Q: A methionine sits among the helices of Rpo4, a subunit of archaeal RNA polymerase, here from Thermoprotei. How does this nanobody meet that surface?

Target: MSTELDAEILEEKHIPNPIAKELLEKVVRVLEISGYTPTMLIHKTLDYLRKYSKMSSDRANALDRELQAFNLKPETRIMIINICPETLDELRTLLVLEERIIETEEAEKILDIAKKYCFE

Starting nanobody: EVQLVESGGGLVRAGGSLRLSCAASLRTSSDRVQNAGWFRQDPGKEREFVAAISLSSGRTSYPDSVKGRFTISKDNARNAVYLQMNNLKPEDTAVYYCAVVVLNGLSGSHSLYWGQGTQVTVSS

In silico complex, binder last:
Amino acid sequence: MSTELDAEILEEKHIPNPIAKELLEKVVRVLEISGYTPTMLIHKTLDYLRKYSKMSSDRANALDRELQAFNLKPETRIMIINICPETLDELRTLLVLEERIIETEEAEKILDIAKKYCFE
Amino acid sequence: EVQLVESGGGLVRAGGSLRLSCAASLRTSSDRVQNAGWFRQDPGKEREFVAAISLSSGRTSYPDSVKGRFTISKDNARNAVYLQMNNLKPEDTAVYYCAVVVLNGLSGSHSLYWGQGTQVTVSS
């Protein structure tokens, strides 16, 4: 119980920004059609997601599937999708949770795939 | 906008020590530093990974060139990371940059920020 709190902070962030943005937009649309005004917290969260989301939900799902082939932890995949690293140095900052050595050649493959979905 | 304040660089003789600091000035109380790293670069050379840490787990990573001499550590309350550099060698001379991944707790978003760099010079 006591150590679960630290792990849960990480687990609460299992949804990439583009997917969370799409879900929240759907919820807001349903609320407004039903005659409800979304709360200020909902508006602030959606503003943040709109500002920082780097790709469509479909592209985020596709990138996530490709990153799974490298056996990356969910937290690492989410950071890659949210940040869209442009350099190997930036990617290496995100890989610190991985328990295995990711050699430069493999890291370059991960970076190339991320850039494809982030920028192409 | 998140701002990084790097400090602790300077001139030191070979065999000496320096401690670099990188503190993030976060924009909202919902933001926290999730990952951080130190990198270094000489003019005309590629940037080199030096150390990384997860602030949530405390896991660290180092290349062989600095392992055993450099230690990265964290202070979650201050959103800060430190690089203790011991037994410094002339080849450690470089501009050192911190990089910080900030997590926003409301949106779950991540953003990466780079420091401006701090010079470390190791003389013979």

A: In sequential numbering, the binder's Asn35 and His110 rest against that methionine, the target's Met79. All structures and binding effects here are model predictions, and experiments might disagree. Each mutant is compared with the reference, the best design so far.

Q: In the binder's CDR3, His110 contacts the target's Met79, Asn82 and Ile83, hydrogen-bonding to Asn82, while Ser111 grazes Tyr52 and Ile83. Would His110Tyr + Ser111His change binding?

A: Yes, it is predicted to weaken. His111 meets Tyr52, but Tyr110 shifts to Ile78 and Met79. Both position 110 and the binder's Gly108 lose their bonds to Asn82, a plausible cause.

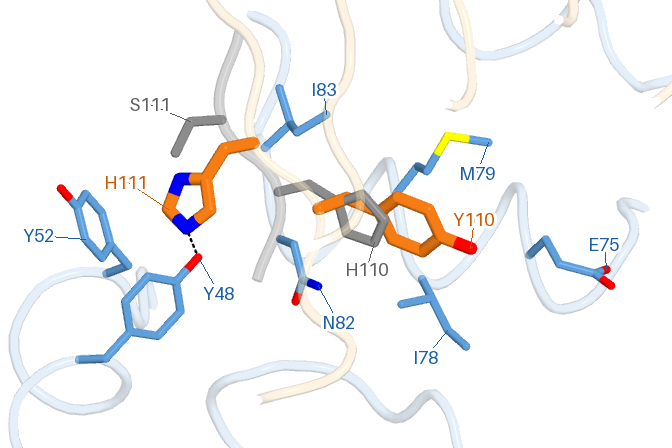
His110Tyr + Ser111His near the target's Tyr52, Met79 and Asn82, with old side chains gray, new ones orange and target residues blue. These views use one predicted model apiece and draw its polar contacts as dashes; the text goes by what most predictions agree on, which may be fewer bonds.

Q: Ser57 in CDR2 brushes the target's Leu97, and Ser109 in CDR3 skims Asn17, Tyr48, Tyr52 and Asn82. Does Ser57Asn + Ser109Thr lose affinity?

A: No, it gains predicted affinity and becomes the reference. Asn57 stays peripheral, while Thr109 nestles against Asn17, Tyr48, Leu49 and Tyr52. Its extra methyl group may fill spare room, though neither mutation appears alone.

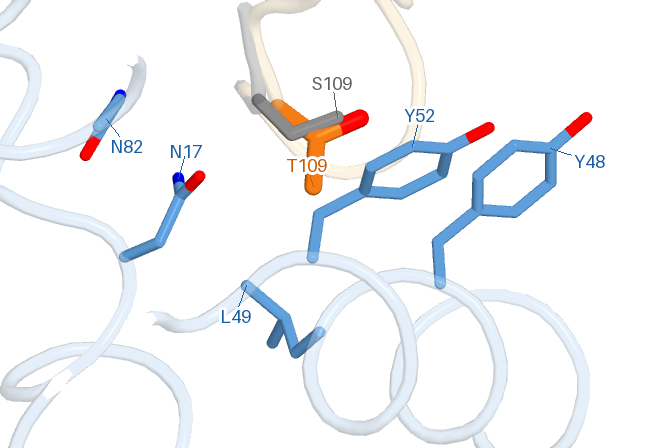
Ser109Thr beside the target's Asn17, Tyr48, Leu49 and Tyr52.

Q: Asn35 in CDR1 touches the target's Met79 and bonds to Thr93's backbone, Ile53 grazes Val96, and Gly108's backbone bonds to Asn17 and Asn82. Does Asn35Tyr + Ile53Tyr + Gly108Arg damage the interface?

A: Yes, predicted binding suffers badly. No reliable pose emerges, so crowding by larger side chains is only a guess.

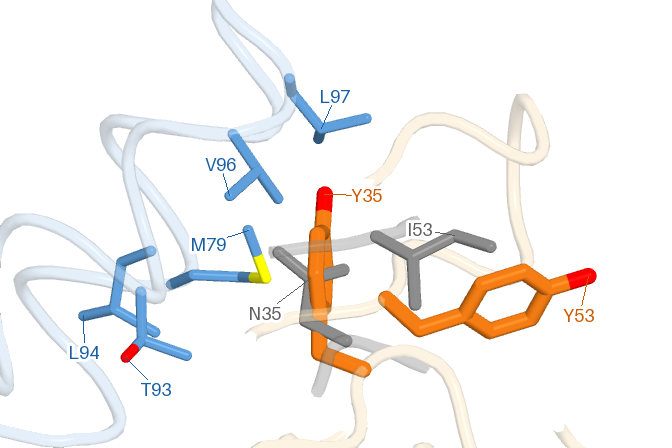
Asn35Tyr and Ile53Tyr near the target's Met79, Thr93 and Val96.

Q: In CDR3, Asn104 touches the target's Tyr48, Leu106 touches Leu41, and Thr109 has its four partners. Would Asn104Met + Leu106Ile + Thr109Tyr bind differently?

A: Yes, far more weakly in the prediction. Met104 and Ile106 find no stable partner, and Tyr109 keeps only Tyr52. The loop seems to lose its fit.

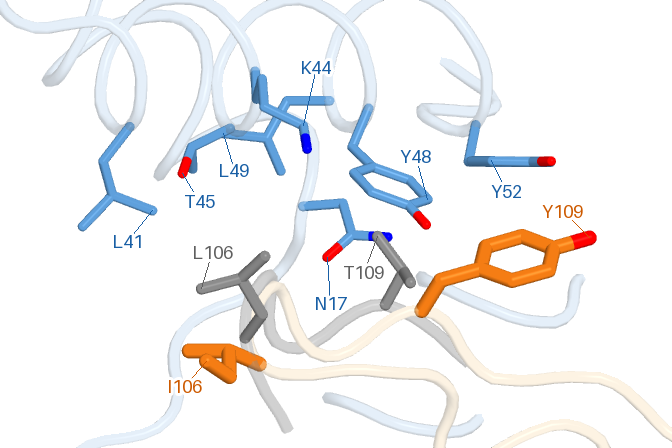
Thr109Tyr and Leu106Ile near the target's Leu41, Tyr48 and Tyr52.

Q: In CDR2, Arg59 touches the target's Leu97 and bonds to the Val96 and Glu98 backbones, and Thr60 brushes Val96. Ser111 now rests on Tyr52. Does Arg59Tyr + Thr60Glu + Ser111Ala cost affinity?

A: No, computed affinity rises, making this the reference. Tyr59 lies against Val96 and Glu99, Ala111 keeps Tyr52, and Glu60 has no lasting contact. The binder's Asn35 adds a bond to Leu94's backbone. The ring may suit this partly nonpolar edge, but the three mutations share the credit.

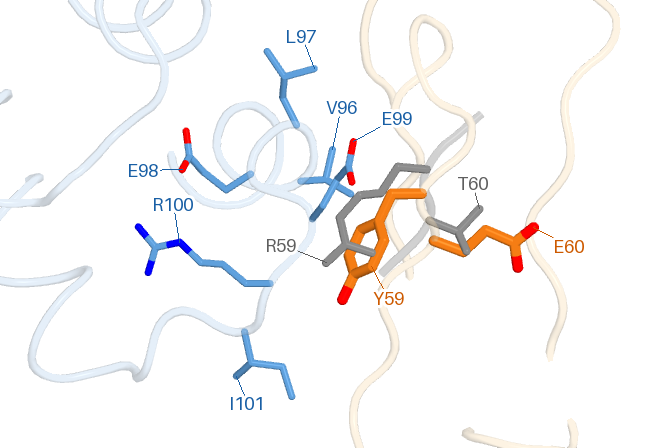
Arg59Tyr and Thr60Glu near the target's Val96, Leu97 and Glu99.

Q: With Tyr59, Thr109 and His110 holding the contacts just described, does Tyr59Arg + Thr109Ser + His110Tyr harm the interface?

A: Yes, the predicted harm is large. Arg59 keeps only Glu99, Ser109 trades packing for hydrogen bonds to Asn17 and Tyr48, and Tyr110 again abandons Asn82. The new bonds apparently cannot offset the losses.

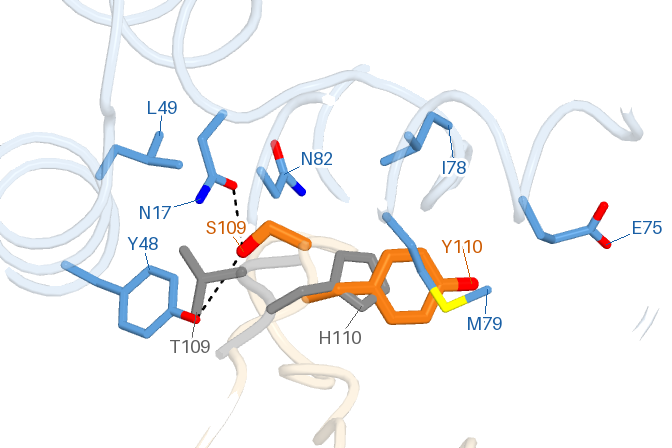
His110Tyr and Thr109Ser near the target's Asn17, Tyr48, Met79 and Asn82.

Q: Would Tyr59Arg + His110Tyr alone, at the target's Val96 and Asn82 respectively, change binding?

A: Yes, modelled binding is again much weaker, even with Thr109 retained. Arg59 bonds to the Glu98 and Glu99 backbones, but Tyr110 still misses Asn82. Either mutation could be responsible.

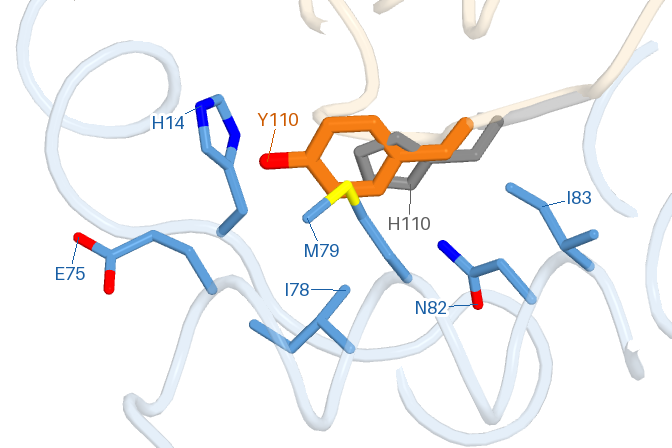
His110Tyr beside the target's Ile78, Met79, Asn82 and Ile83.

Q: Ser54 in CDR2 sits against the target's Val96 and Leu97, and His110 bonds to Asn82. Does Ser54Phe + His110Leu lose affinity?

A: Yes, predicted affinity falls sharply, with no dependable pose. Leucine cannot form that side-chain bond, and phenylalanine may be too bulky.

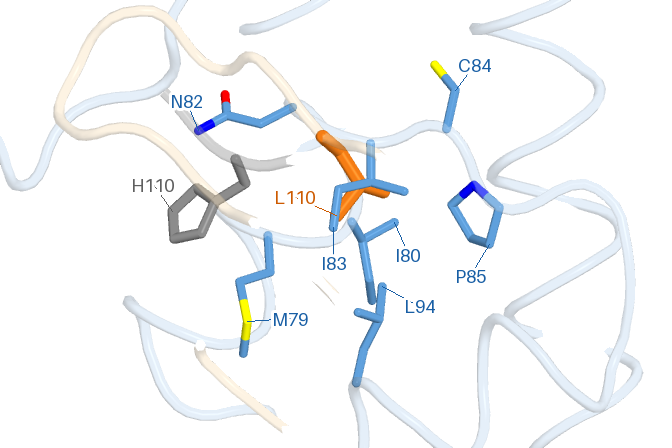
His110Leu overlaid on the reference pose, near the target's Met79, Asn82 and Ile83.

Q: Leu106 touches the target's Leu41, and His110 spans Met79, Asn82 and Ile83. Does Leu106Trp + His110Asn hurt the interface?

A: Yes, binding is expected to suffer greatly. Both new residues keep the old contacts, including the Asn82 bond, so these explain little. Nearby, Gly108 loses the target's Asn17 and Thr109 loses Leu49, hinting at a displaced loop.

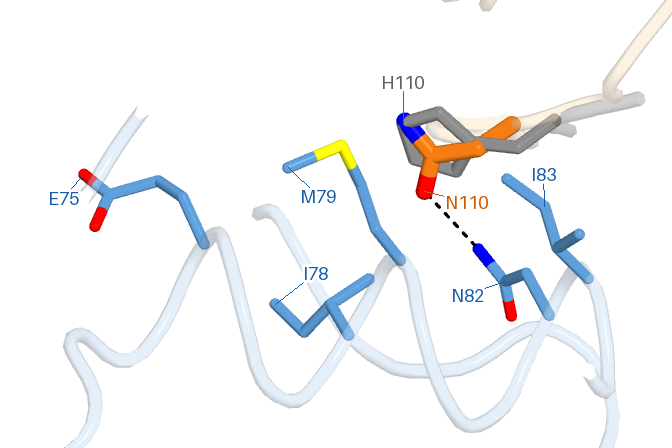
His110Asn beside the target's Met79, Asn82 and Ile83.

Q: Val101 in CDR3 leans on the target's Ile83, and Gly108 bonds to Asn17 and Asn82. Would Val101Met + Gly108Tyr bind differently?

A: Yes, the prediction is far weaker binding, without a trustworthy pose. As with arginine earlier, position 108 may have no room for a large side chain.

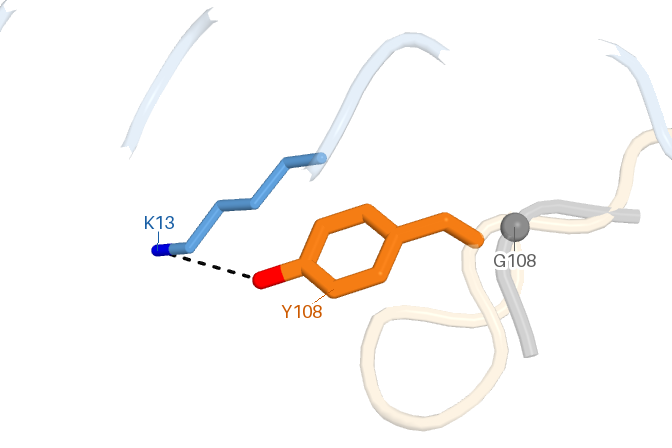
Gly108Tyr with the target's Lys13.

Q: Arg27 in CDR1 now bonds to the target's Tyr52, Thr109 sits against that same tyrosine, and Leu112 in CDR3 touches Ile83 and Glu90. Does Arg27His + Thr109Tyr + Leu112Lys lower affinity?

A: Yes, computed affinity drops steeply, and the pose is uncertain. Tyrosine may overfill position 109, and lysine puts charge beside nonpolar Ile83.

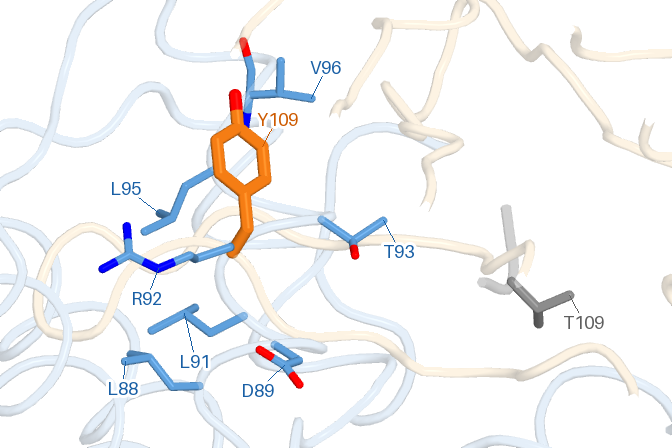
Thr109Tyr overlaid on the reference pose, with the target's Asp89, Arg92 and Thr93.

Q: Thr28 in CDR1 just reaches the target's Tyr48, and Leu106 touches only Leu41. Does Thr28Asp + Leu106Met damage the interface?

A: No, binding likely benefits in the model, and this becomes the reference. Asp28 forms a salt bridge with Lys44 and a hydrogen bond to Tyr48, while flexible Met106 reaches Leu41, Lys44 and Tyr48. Together these probably outweigh the bond the binder's Arg27 loses to Tyr52.

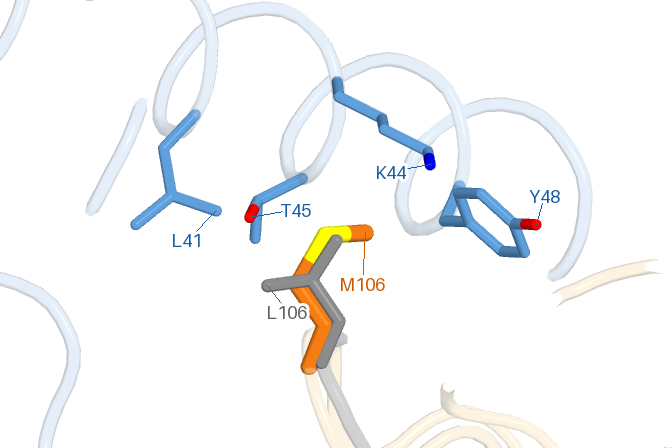
Leu106Met beside the target's Leu41, Lys44, Thr45 and Tyr48.

Q: Ser54 and Tyr59 both touch the target's Val96, and His110 holds Asn82. Would Ser54Lys + Tyr59Ile + His110Trp alter binding?

A: Yes, it is predicted to be much weaker. With no credible pose and two patches changed together, the cause is unclear.

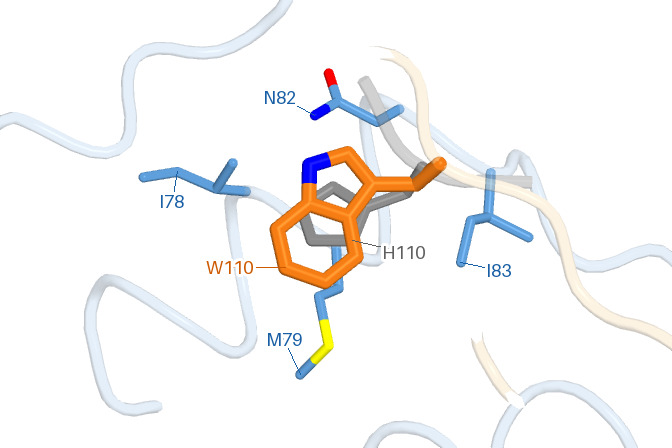
His110Trp near the target's Ile78, Met79, Asn82 and Ile83.

Q: Ser54 also touches the target's Leu97, and Tyr59 also touches Glu99. Does Ser54Met + Tyr59Gln lose affinity?

A: Yes, modelled affinity declines. Met54 keeps both partners, and Gln59 touches Leu97 and bonds to the backbone from Val96 to Glu98. However, the binder's Asn35 loses Met79 and Leu94, and Asn57 loses a bond it has formed to Glu99, suggesting a shifted fit.

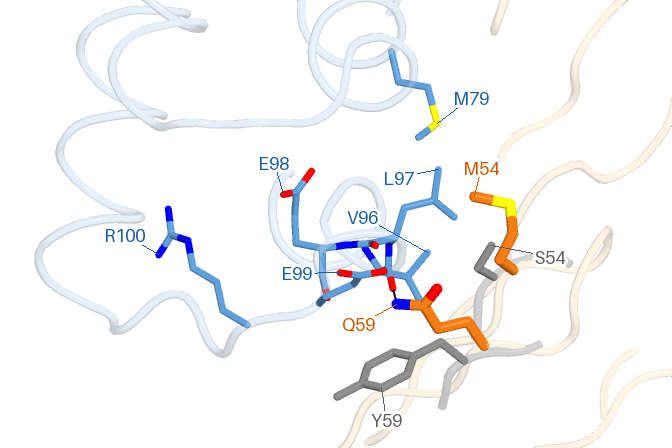
Tyr59Gln and Ser54Met near the target's Met79, Val96, Leu97 and Glu99.

Q: With Ser54 on the target's Val96 and Leu97, and Leu112 on Ile83 and Glu90, does Ser54Met + Leu112Gln harm the interface?

A: Yes, severely in the prediction. Gln112 keeps its partners and bonds to Glu90's backbone, but Met54 loses Val96 and the Asp28 salt bridge disappears. Asn35 again loses Met79 and Leu94, which casts suspicion on the shared Met54.

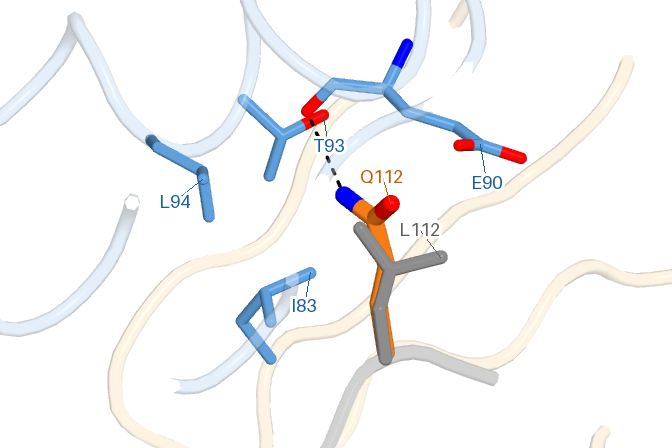
Leu112Gln beside the target's Ile83, Glu90, Thr93 and Leu94.

Q: Ser56 in CDR2 grazes the target's Leu97, and Val101 rests on Ile83. Would Ser56Leu + Val101Glu bind differently?

A: Yes, computed binding is far weaker, with no settled pose. Burying a negative charge against Ile83 is a plausible cost.

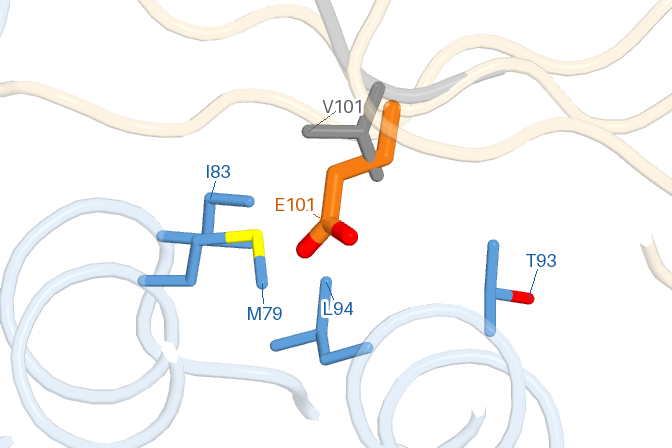
Val101Glu overlaid on the reference pose, near the target's Met79, Ile83 and Leu94.

Q: Which design is best overall?

A: The one carrying Thr28Asp + Ser57Asn + Arg59Tyr + Thr60Glu + Leu106Met + Ser109Thr + Ser111Ala. It is predicted to bind far better than the start, with a confidently modelled interface.

Final nanobody: EVQLVESGGGLVRAGGSLRLSCAASLRDSSDRVQNAGWFRQDPGKEREFVAAISLSNGYESYPDSVKGRFTISKDNARNAVYLQMNNLKPEDTAVYYCAVVVLNGMSGTHALYWGQGTQVTVSS

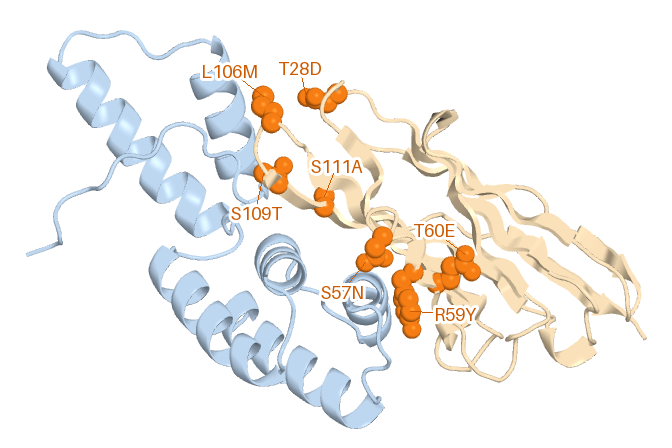
The final complex, with the target pale blue, the binder pale orange and side chains that differ from the start as orange spheres.

Q: What does this target want from a binder?

A: At the center, the predictions favor the binder's Gly108 and His110 bonding to the target's Asn82, Asn35 on Met79, and nonpolar Val101 and Leu112 against Ile83. Along the target's Leu41 to Tyr52 stretch, they favor an acid at binder position 28, flexible methionine at 106 and compact threonine at 109. Near the target's Val96, they favor small Ser54 and aromatic Tyr59. The unchanged framework residues Phe39, Arg47, Phe49 and Trp114 cover the target's Asp89, Glu90 and Arg92.

They disfavor replacing His110, adding bulk at 54, 108 or 109, and putting charge beside Ile83. Extra hydrogen bonds seem a poor trade for lost packing. Because every mutant combines mutations, these preferences remain inferences.